The target was the (S)-ureidoglycine aminohydrolase cupin domain-containing protein from Roseobacteraceae.

Target sequence: MTAAAGQGAFCPQTDIPNPETPMSLLVPLDPSPDFAPKEATAAPERLLEGAPSFKTWELDTALAEAAKWGKIRTGIWEATAGKTISIKGETFEFCHILSGRCEISEDGGETHVFGAGDSFVMKPGFTGSRNTLETVKKIFVIAS

Starting nanobody (VHH) binder, numbered sequentially along the chain: EVQLVESGGGLVQAGGSLRLSCVASGIELGKYIMAWYRQPPGNERDWVATIFGGSGYYADSVKGRFTVSRDNAKNTLYLQMNSLEPEDTATYYCWDFKRQIWGQGTLVTVSS

Folding the sequences together gives this model.
Amino acid sequence: MTAAAGQGAFCPQTDIPNPETPMSLLVPLDPSPDFAPKEATAAPERLLEGAPSFKTWELDTALAEAAKWGKIRTGIWEATAGKTISIKGETFEFCHILSGRCEISEDGGETHVFGAGDSFVMKPGFTGSRNTLETVKKIFVIAS
Amino acid sequence: EVQLVESGGGLVQAGGSLRLSCVASGIELGKYIMAWYRQPPGNERDWVATIFGGSGYYADSVKGRFTVSRDNAKNTLYLQMNSLEPEDTATYYCWDFKRQIWGQGTLVTVSS
């Protein structure tokens, strides 16, 4: 996942009822979060073209620390145009593109183009590049 | 076991050139993204160059002076360093992005 680990807080929900319970196990994802994201730019060693910037909104940082089968991160990620190296290491990542357009190329393999409505998985061991052509917003699920 | 072994460092005058080598065992370098980093005395490791596919990518401080390449027949990554400056003094490491392993390093000292 090129989106860096980030800090998120629960945010006030504008169109969802505010439950009276101390905790909810059903957590809606707002594709337009109203809390501040963690902001980043491409690390120089991963930057191939352009000057992309990244924003990460973490849905539930408590689960990221406590899941019995590893860390699970969910949230919204946004990237402006640019090309970077993408390395997953031991990380699994599911992505669903909400808007924008990008190319994902596997090192030694093929290039795929993804736009709004598309989904894909990057398995552990994936090494390649992401070329964001039009600002991408996506839902991500990362297990590590 | 996968190992990366750097060589080719030494003492060189400012303006001079050196070619560093990184020989890999246990992996085929031609399929992987590889990089060179350097650690100046008393400082953190800094990225120097990456080879991705057939293309090299460079930190601004070395662009135009350094060239990364590889020889798949010898399973070796190279860093050609030209127009060396005292600020290039560092221990140089090769790095395998996929396996996240370092070599042992080779010392380059550039005297004025």

All structures and changes in binding described here came from computation, not from measurement.

## Mutant 1: Tyr57→Leu

In the binder's CDR2, Tyr57→Leu replaced an aromatic side chain with a branched aliphatic one. The starting sequence had no reliable placement on the target, so its contacts were unknown. In the computational screen, the mutation was predicted to leave binding about the same. The placement remained uncertain, and the starting sequence stayed on as the parent sequence, the best design so far and the basis for the next mutant.

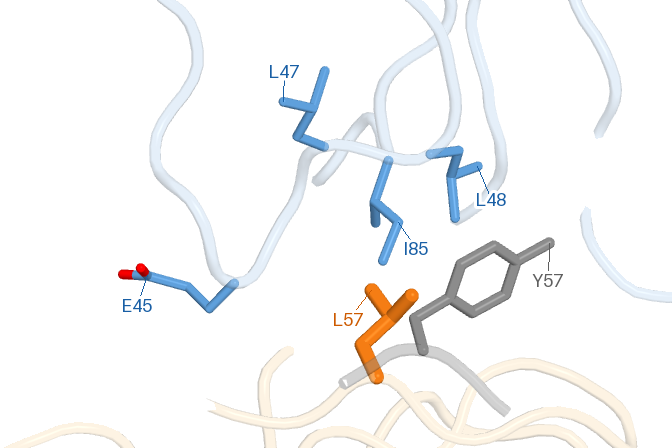
Tyr57→Leu with target Glu45, Leu47, Leu48 and Ile85; in close-ups, the old side chain is gray, the new one orange and the target's residues blue. Throughout, dashed lines are the polar contacts of just the one model drawn; the discussion ignores those that don't recur across predictions.

## Mutant 2: Ile33→Gln, Phe52→Met, Tyr57→Met

Ile33→Gln put a polar amide in CDR1, while Phe52→Met and Tyr57→Met exchanged two CDR2 rings for flexible chains. In this mutant, predicted binding diminished. No dependable complex emerged to show which mutation was responsible, and none was kept.

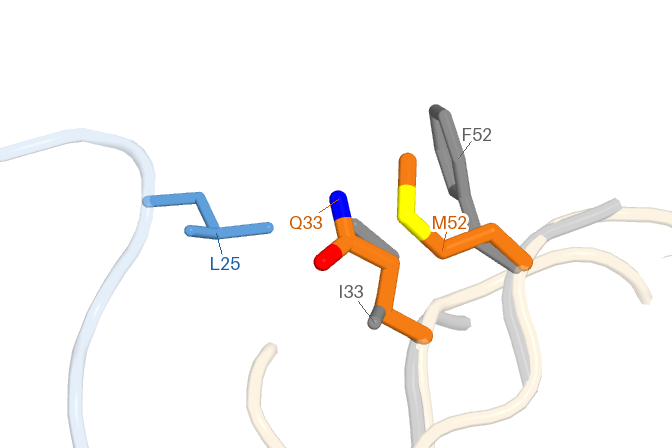
Ile33→Gln and Phe52→Met with target Leu25, the old binder superimposed on the new pose.

## Mutant 3: Ile33→Leu

Ile33→Leu moved a branch point in CDR1 without altering size or hydrophobic character. Computed against the parent sequence, the outcome was negative for binding. The model was too uncertain to supply a reason.

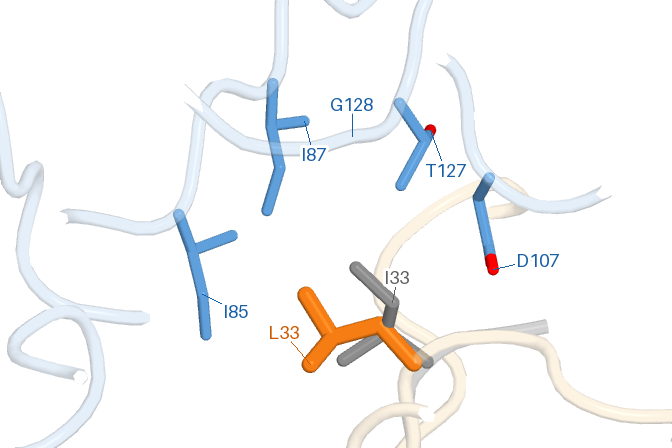
Ile33→Leu with target Ile85, Ile87, Asp107, Thr127 and Gly128.

## Mutant 4: Phe97→His

Phe97→His placed a smaller, more polar ring in CDR3. With this mutation, predicted binding suffered. A loss of hydrophobic surface may have mattered, although there were no trustworthy contacts to confirm it.

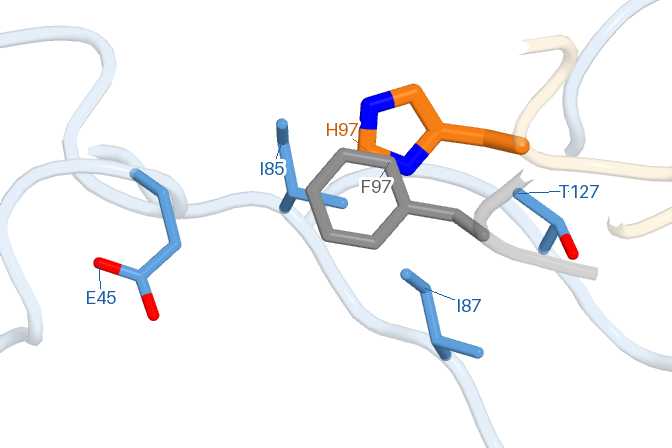
Phe97→His with target Glu45, Ile85, Ile87 and Thr127.

## Mutant 5: Tyr32→Phe, Phe52→His, Lys98→Tyr

Tyr32→Phe removed a hydroxyl from CDR1, Phe52→His made a CDR2 ring more polar, and Lys98→Tyr removed a positive charge from CDR3. Against the target, this variant was predicted to perform worse than the parent sequence. Its binding mode was unresolved, and the three effects could not be separated.

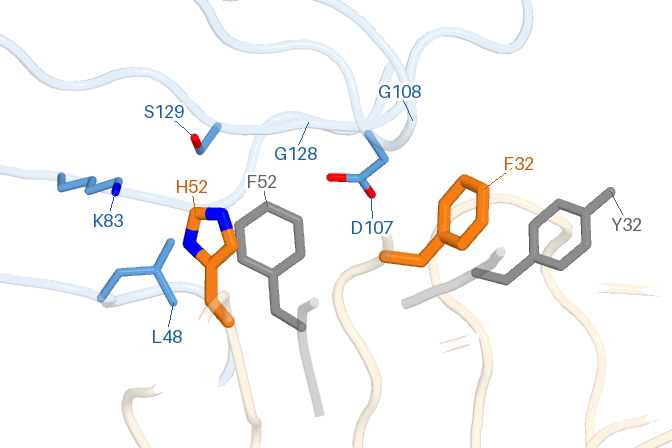
Phe52→His and Tyr32→Phe with target Leu48, Lys83, Asp107, Gly108, Gly128 and Ser129.

## Mutant 6: Tyr57→Met

Tyr57→Met, now made alone, gave CDR2 a flexible, nonpolar side chain. In terms of modelled binding, it was a step backward from the parent sequence. Without a credible interface, the difference between methionine and leucine here went unexplained.

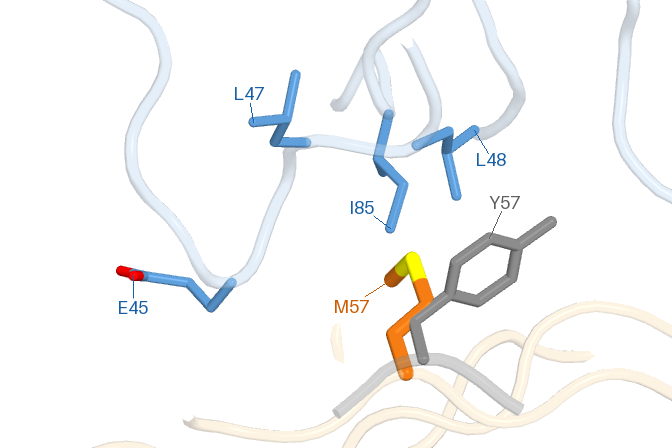
Tyr57→Met with target Glu45, Leu47, Leu48 and Ile85.

## Mutant 7: Phe52→Arg

Phe52→Arg exchanged a hydrophobic CDR2 ring for a long, positively charged side chain. The screen predicted weaker binding. The cost of desolvating a charge was one possible cause, but the arginine could not be located reliably against the target.

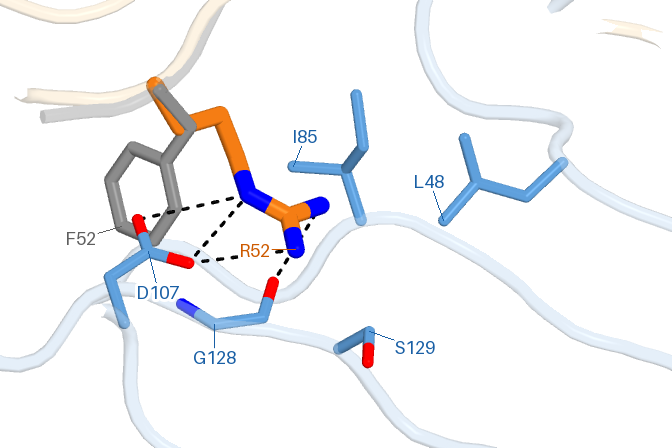
Phe52→Arg with target Leu48, Ile85, Asp107, Gly128 and Ser129, the old binder superimposed on the new pose.

## Mutant 8: Lys31→Arg

Lys31→Arg kept a positive charge in CDR1 but spread it over a guanidinium group. In this mutant, predicted binding was roughly preserved. The binder's orientation was still in doubt, and Lys31 was retained.

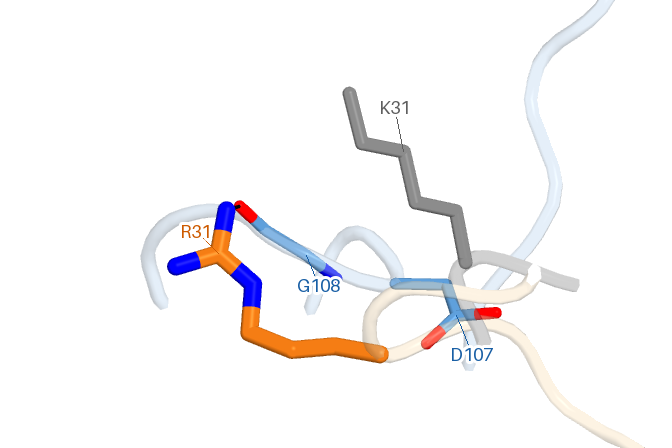
Lys31→Arg with target Asp107 and Gly108.

## Mutant 9: Lys98→Tyr

Lys98→Tyr, previously one of three mutations, was made by itself in CDR3. Compared with the parent sequence, the computed outcome was unfavorable for binding. This suggested a use for lysine's charge or flexibility, though no partner on the target could be assigned.

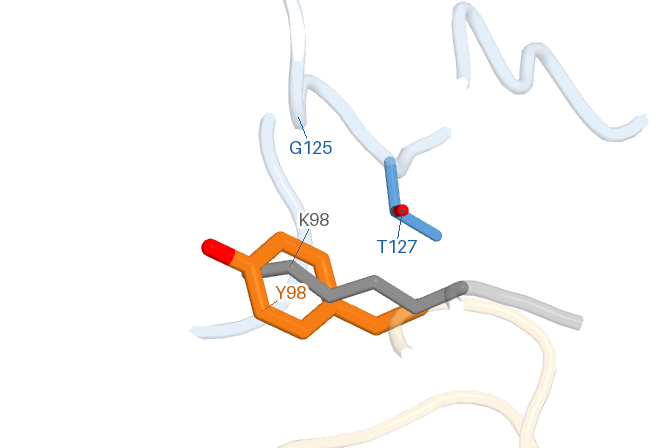
Lys98→Tyr with target Gly125 and Thr127.

## Mutant 10: Tyr57→Ser

Tyr57→Ser replaced the CDR2 tyrosine, whose contacts were undefined, with a much shorter hydroxyl-bearing residue. With this mutation, predicted binding improved. The binder now took up a well-defined position, with Ser57 hydrogen-bonded to the backbone of target Leu47, in a loop. A short polar side chain probably suited this close approach, whereas tyrosine was bulky and leucine and methionine lacked a comparable hydrogen-bonding group. This mutant became the parent sequence.

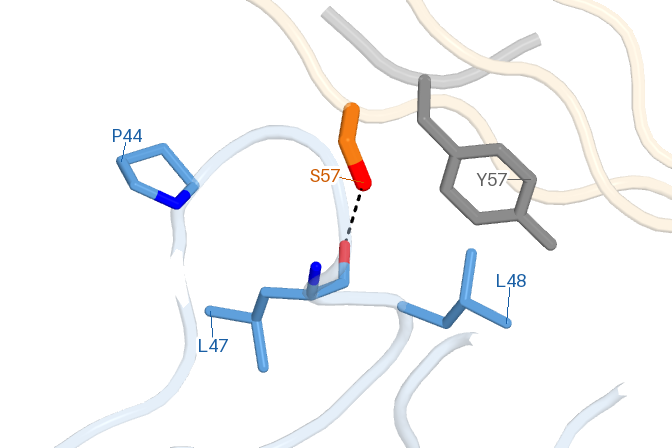
Tyr57→Ser with target Pro44, Leu47 and Leu48.

## Mutant 11: Glu28→Ile, Phe52→Ala, Arg99→His

Glu28→Ile in CDR1 and Arg99→His in CDR3 altered residues with no persistent target contact, while Phe52→Ala removed a CDR2 ring that lay against target Leu48, Lys83 and Ser129. The variant was predicted to perform about on par with the parent sequence. Ala52 kept only the Leu48 contact, and neither Ile28 nor His99 engaged the target consistently. The contacts did not explain why the lost packing carried no net cost. The mutations were not adopted.

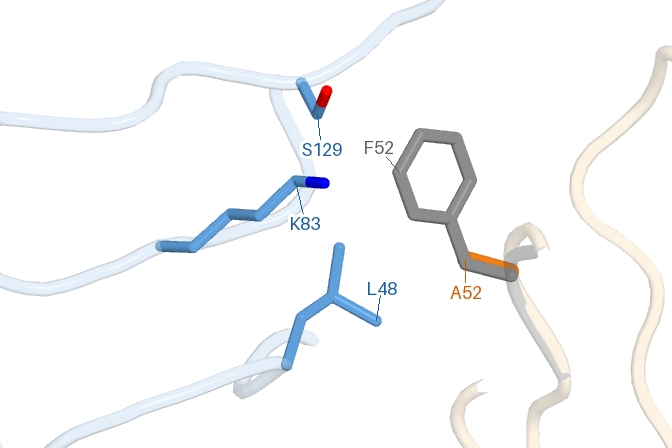
Phe52→Ala with target Leu48, Lys83 and Ser129.

## Mutant 12: Ser57→Asn

Ser57→Asn put an amide in place of the CDR2 hydroxyl bonded to the backbone of target Leu47. For predicted binding, it was neither a clear gain nor a clear loss. Asn57 made the same hydrogen bond, although the binder's Phe52 lost contact with target Ser129. Either small polar residue apparently served, and the parent sequence kept serine.

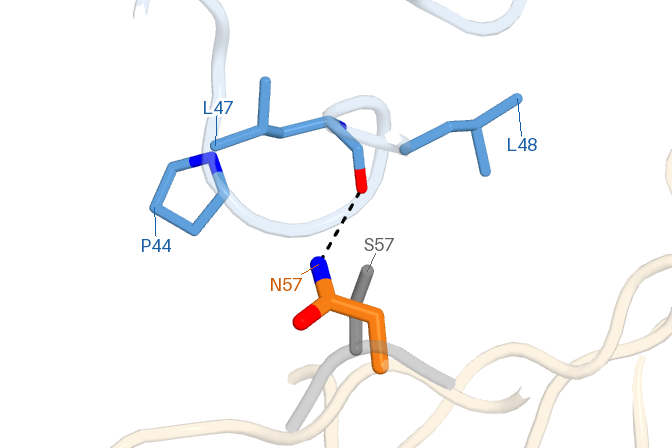
Ser57→Asn with target Pro44, Leu47 and Leu48.

## Mutant 13: Tyr32→Ala

Tyr32→Ala removed a CDR1 ring that rested on the target loop residues Asp107 and Gly108. In the screen, the mutation was predicted to strengthen binding greatly.

Ala32 only grazed Asp107, but contacts changed in the binder's CDR2. Phe52 gained packing against target Asp107 and lost it against Lys83, while Ser55 now met target Leu48 and hydrogen-bonded to Glu49. The likely explanation was that the large ring, despite its own contacts, had kept the rest of the binder from seating well. This mutant became the parent sequence.

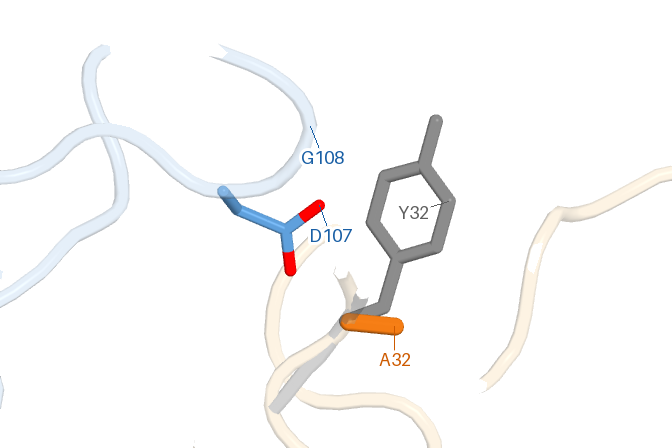
Tyr32→Ala with target Asp107 and Gly108.

## Mutant 14: Thr50→Ile, Gly56→Ile, Lys98→Arg

Thr50→Ile and Gly56→Ile in CDR2 were combined with Lys98→Arg in CDR3. Thr50 had hydrogen-bonded to the backbone of target Glu45, Gly56 had shared a backbone-to-backbone hydrogen bond with target Leu48, and Lys98 had lain against target Asp107 and Thr127. In this mutant, predicted binding diminished.

Both CDR2 hydrogen bonds disappeared: Ile50 instead packed against target Leu48 and Ile85, and Ile56 merely brushed Leu48. Arg98 kept lysine's packing and added a salt bridge to Asp107 and a hydrogen bond to its backbone. Target Ile85 gained contact with the binder's Phe52 but lost it with Phe97. The losses may have outweighed the gains, but no single mutation could be blamed, and the parent sequence stood.

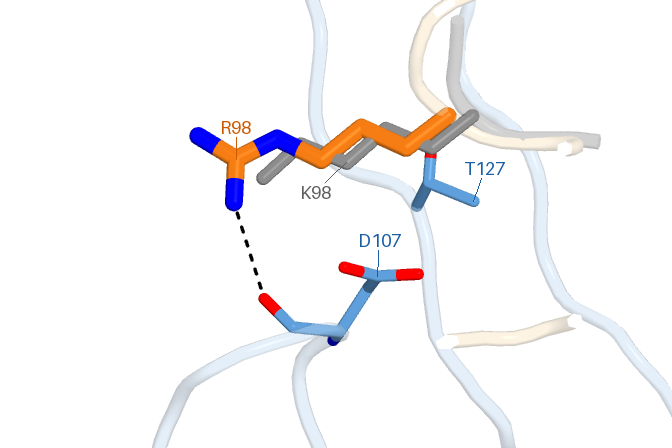
Lys98→Arg with target Asp107 and Thr127.

## Mutant 15: Ile33→Leu, Gly56→Trp, Ser57→Asn

Ile33→Leu in CDR1 accompanied Gly56→Trp and Ser57→Asn in CDR2. Ile33 had touched target Ile85, Asp107, Thr127 and Gly128, with its backbone hydrogen-bonded to Asp107. Gly56 had bonded to the target backbone at Leu48, and Ser57 at Pro44 and Leu47. Computed against the parent sequence, the outcome was positive for binding.

Leu33 retained the backbone bond and the packing against Ile85 and Thr127. Trp56 scarcely reached Leu48, while Asn57 kept the Leu47 bond and nestled against both target leucines. The binder's Thr50 traded its bond to target Glu45 for contact with Leu48. Closer packing around this loop may have helped, but the credit could not be divided. In earlier backgrounds, Ile33→Leu alone had been unfavorable and Ser57→Asn neutral, and Gly56→Trp had not been isolated. All three passed into the new parent sequence.

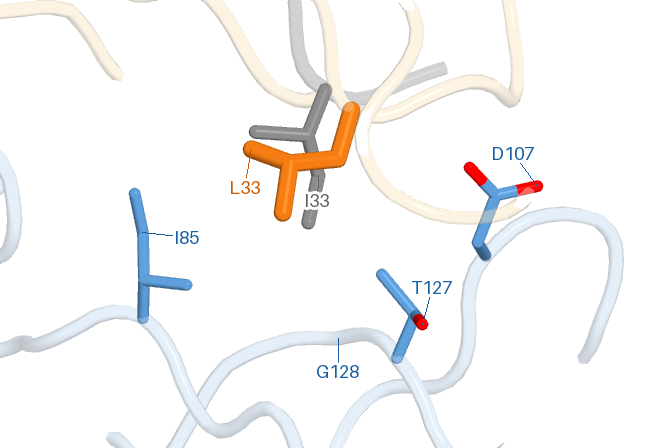
Ile33→Leu with target Ile85, Asp107, Thr127 and Gly128.

## Mutant 16: Lys31→His, Leu33→Val, Lys98→Gln

Lys31→His and Leu33→Val in CDR1 were joined by Lys98→Gln in CDR3. Lys31 had met target Gly108 through packing and a hydrogen bond between backbones. Leu33 had contacted target Ile85, Asp107 and Thr127, and Lys98 the last two of these. With these mutations, predicted binding suffered severely.

The binder shifted on the target. His31 hydrogen-bonded to Asp107, Val33 lay against target Ile85 and Ile87 without the backbone bond to Asp107, and Gln98 touched and hydrogen-bonded to Thr127 alone. The binder's Phe52 left target Ser105 and Ser129 for Ile85 and Thr127, and its Thr50 returned from target Leu48 to the Glu45 backbone. Losing backbone bonds and positive charge near the acidic Asp107 loop plausibly disturbed the fit, although the individual effects were unresolved. The mutant was set aside.

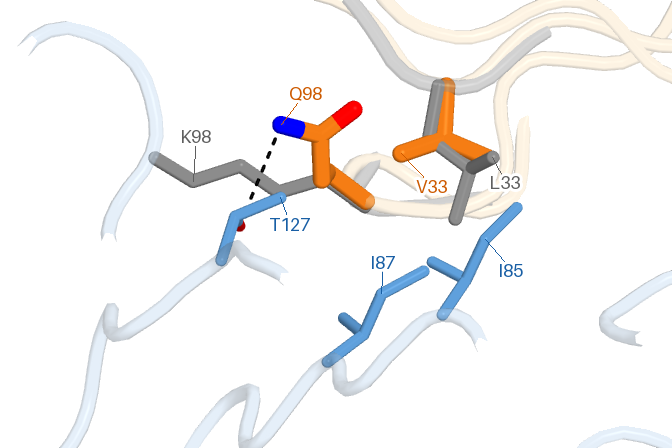
Leu33→Val and Lys98→Gln with target Ile85, Ile87 and Thr127, the old binder superimposed on the new pose.

## Mutant 17: Phe97→Tyr

Phe97→Tyr added a hydroxyl to the CDR3 ring that sat against target Ile85 and Ile87. The variant was predicted to perform worse than the parent sequence. Tyr97 kept both contacts and hydrogen-bonded to the backbone of target Glu45. Elsewhere in the binder, Leu33 gained contact with target Gly128, but Leu33 and Lys98 both lost target Thr127, and Arg99 lost its salt bridge to target Asp107. Accommodating the hydroxyl probably cost more than its bond returned. Together with the histidine result, this suggested a preference for a nonpolar ring, and Phe97 stayed.

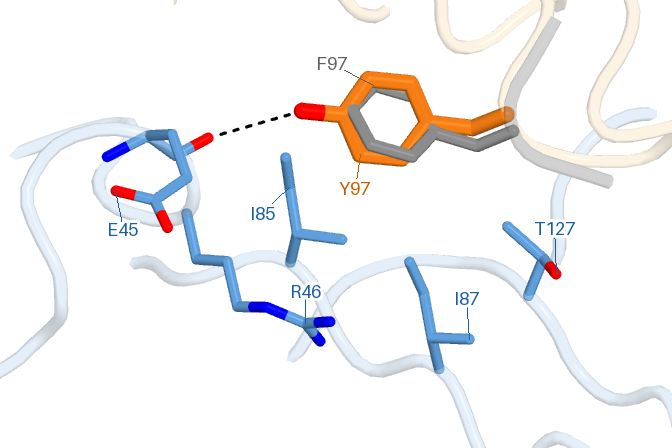
Phe97→Tyr with target Glu45, Arg46, Ile85, Ile87 and Thr127.

## The final design

Mutant 15 was the best overall and was predicted to bind far better than the starting sequence, with a confidently modelled interface. Its net mutations were Tyr32→Ala, Ile33→Leu, Gly56→Trp and Tyr57→Asn, the last by way of serine.

Final sequence: EVQLVESGGGLVQAGGSLRLSCVASGIELGKALMAWYRQPPGNERDWVATIFGGSWNYADSVKGRFTVSRDNAKNTLYLQMNSLEPEDTATYYCWDFKRQIWGQGTLVTVSS

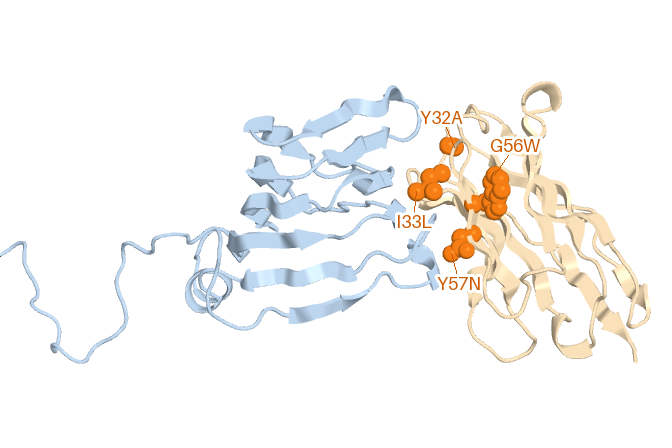
The whole final complex, with the target pale blue, the binder pale orange and the side chains that differ from the start as orange spheres.

## What the predictions favored

The clearest predicted gains came from replacing bulky tyrosines. The models favored a small side chain at binder position 32, facing the target's Asp107–Gly108 loop, and a short polar one, serine or asparagine, at position 57, bonded to the backbone of target Leu47. Nearby, the binder's Thr50, Phe52 and Ser55 gathered around target Leu48, Ser55 hydrogen-bonded to target Glu49 and Lys83, and framework Trp47 covered the target's helical Pro44 and Glu45. Phe52 fared better than arginine, though alanine was tolerated in one combination. A need for tryptophan at position 56 was not established.

The target's hydrophobic Ile85 and Ile87 were best matched by a nonpolar ring at binder position 97, with aliphatic Leu33 also covering Ile85. The target's Asp107 loop was held by backbone hydrogen bonds from Lys31 and Leu33, packing from Lys98 and a salt bridge from Arg99. The binder's Asp96 remained close to target Asp107, a possible repulsion that went untested.

The predictions argued against tyrosine at binder position 32, large or nonpolar residues at 57, more polar rings at 97 and tyrosine at 98. They also disfavored the combination that removed both lysines near the Asp107 loop while shortening Leu33. Overall, they favored side chains that let the binder settle against both target loops, and an added hydrogen bond or salt bridge was no assurance of a gain when neighboring contacts were lost.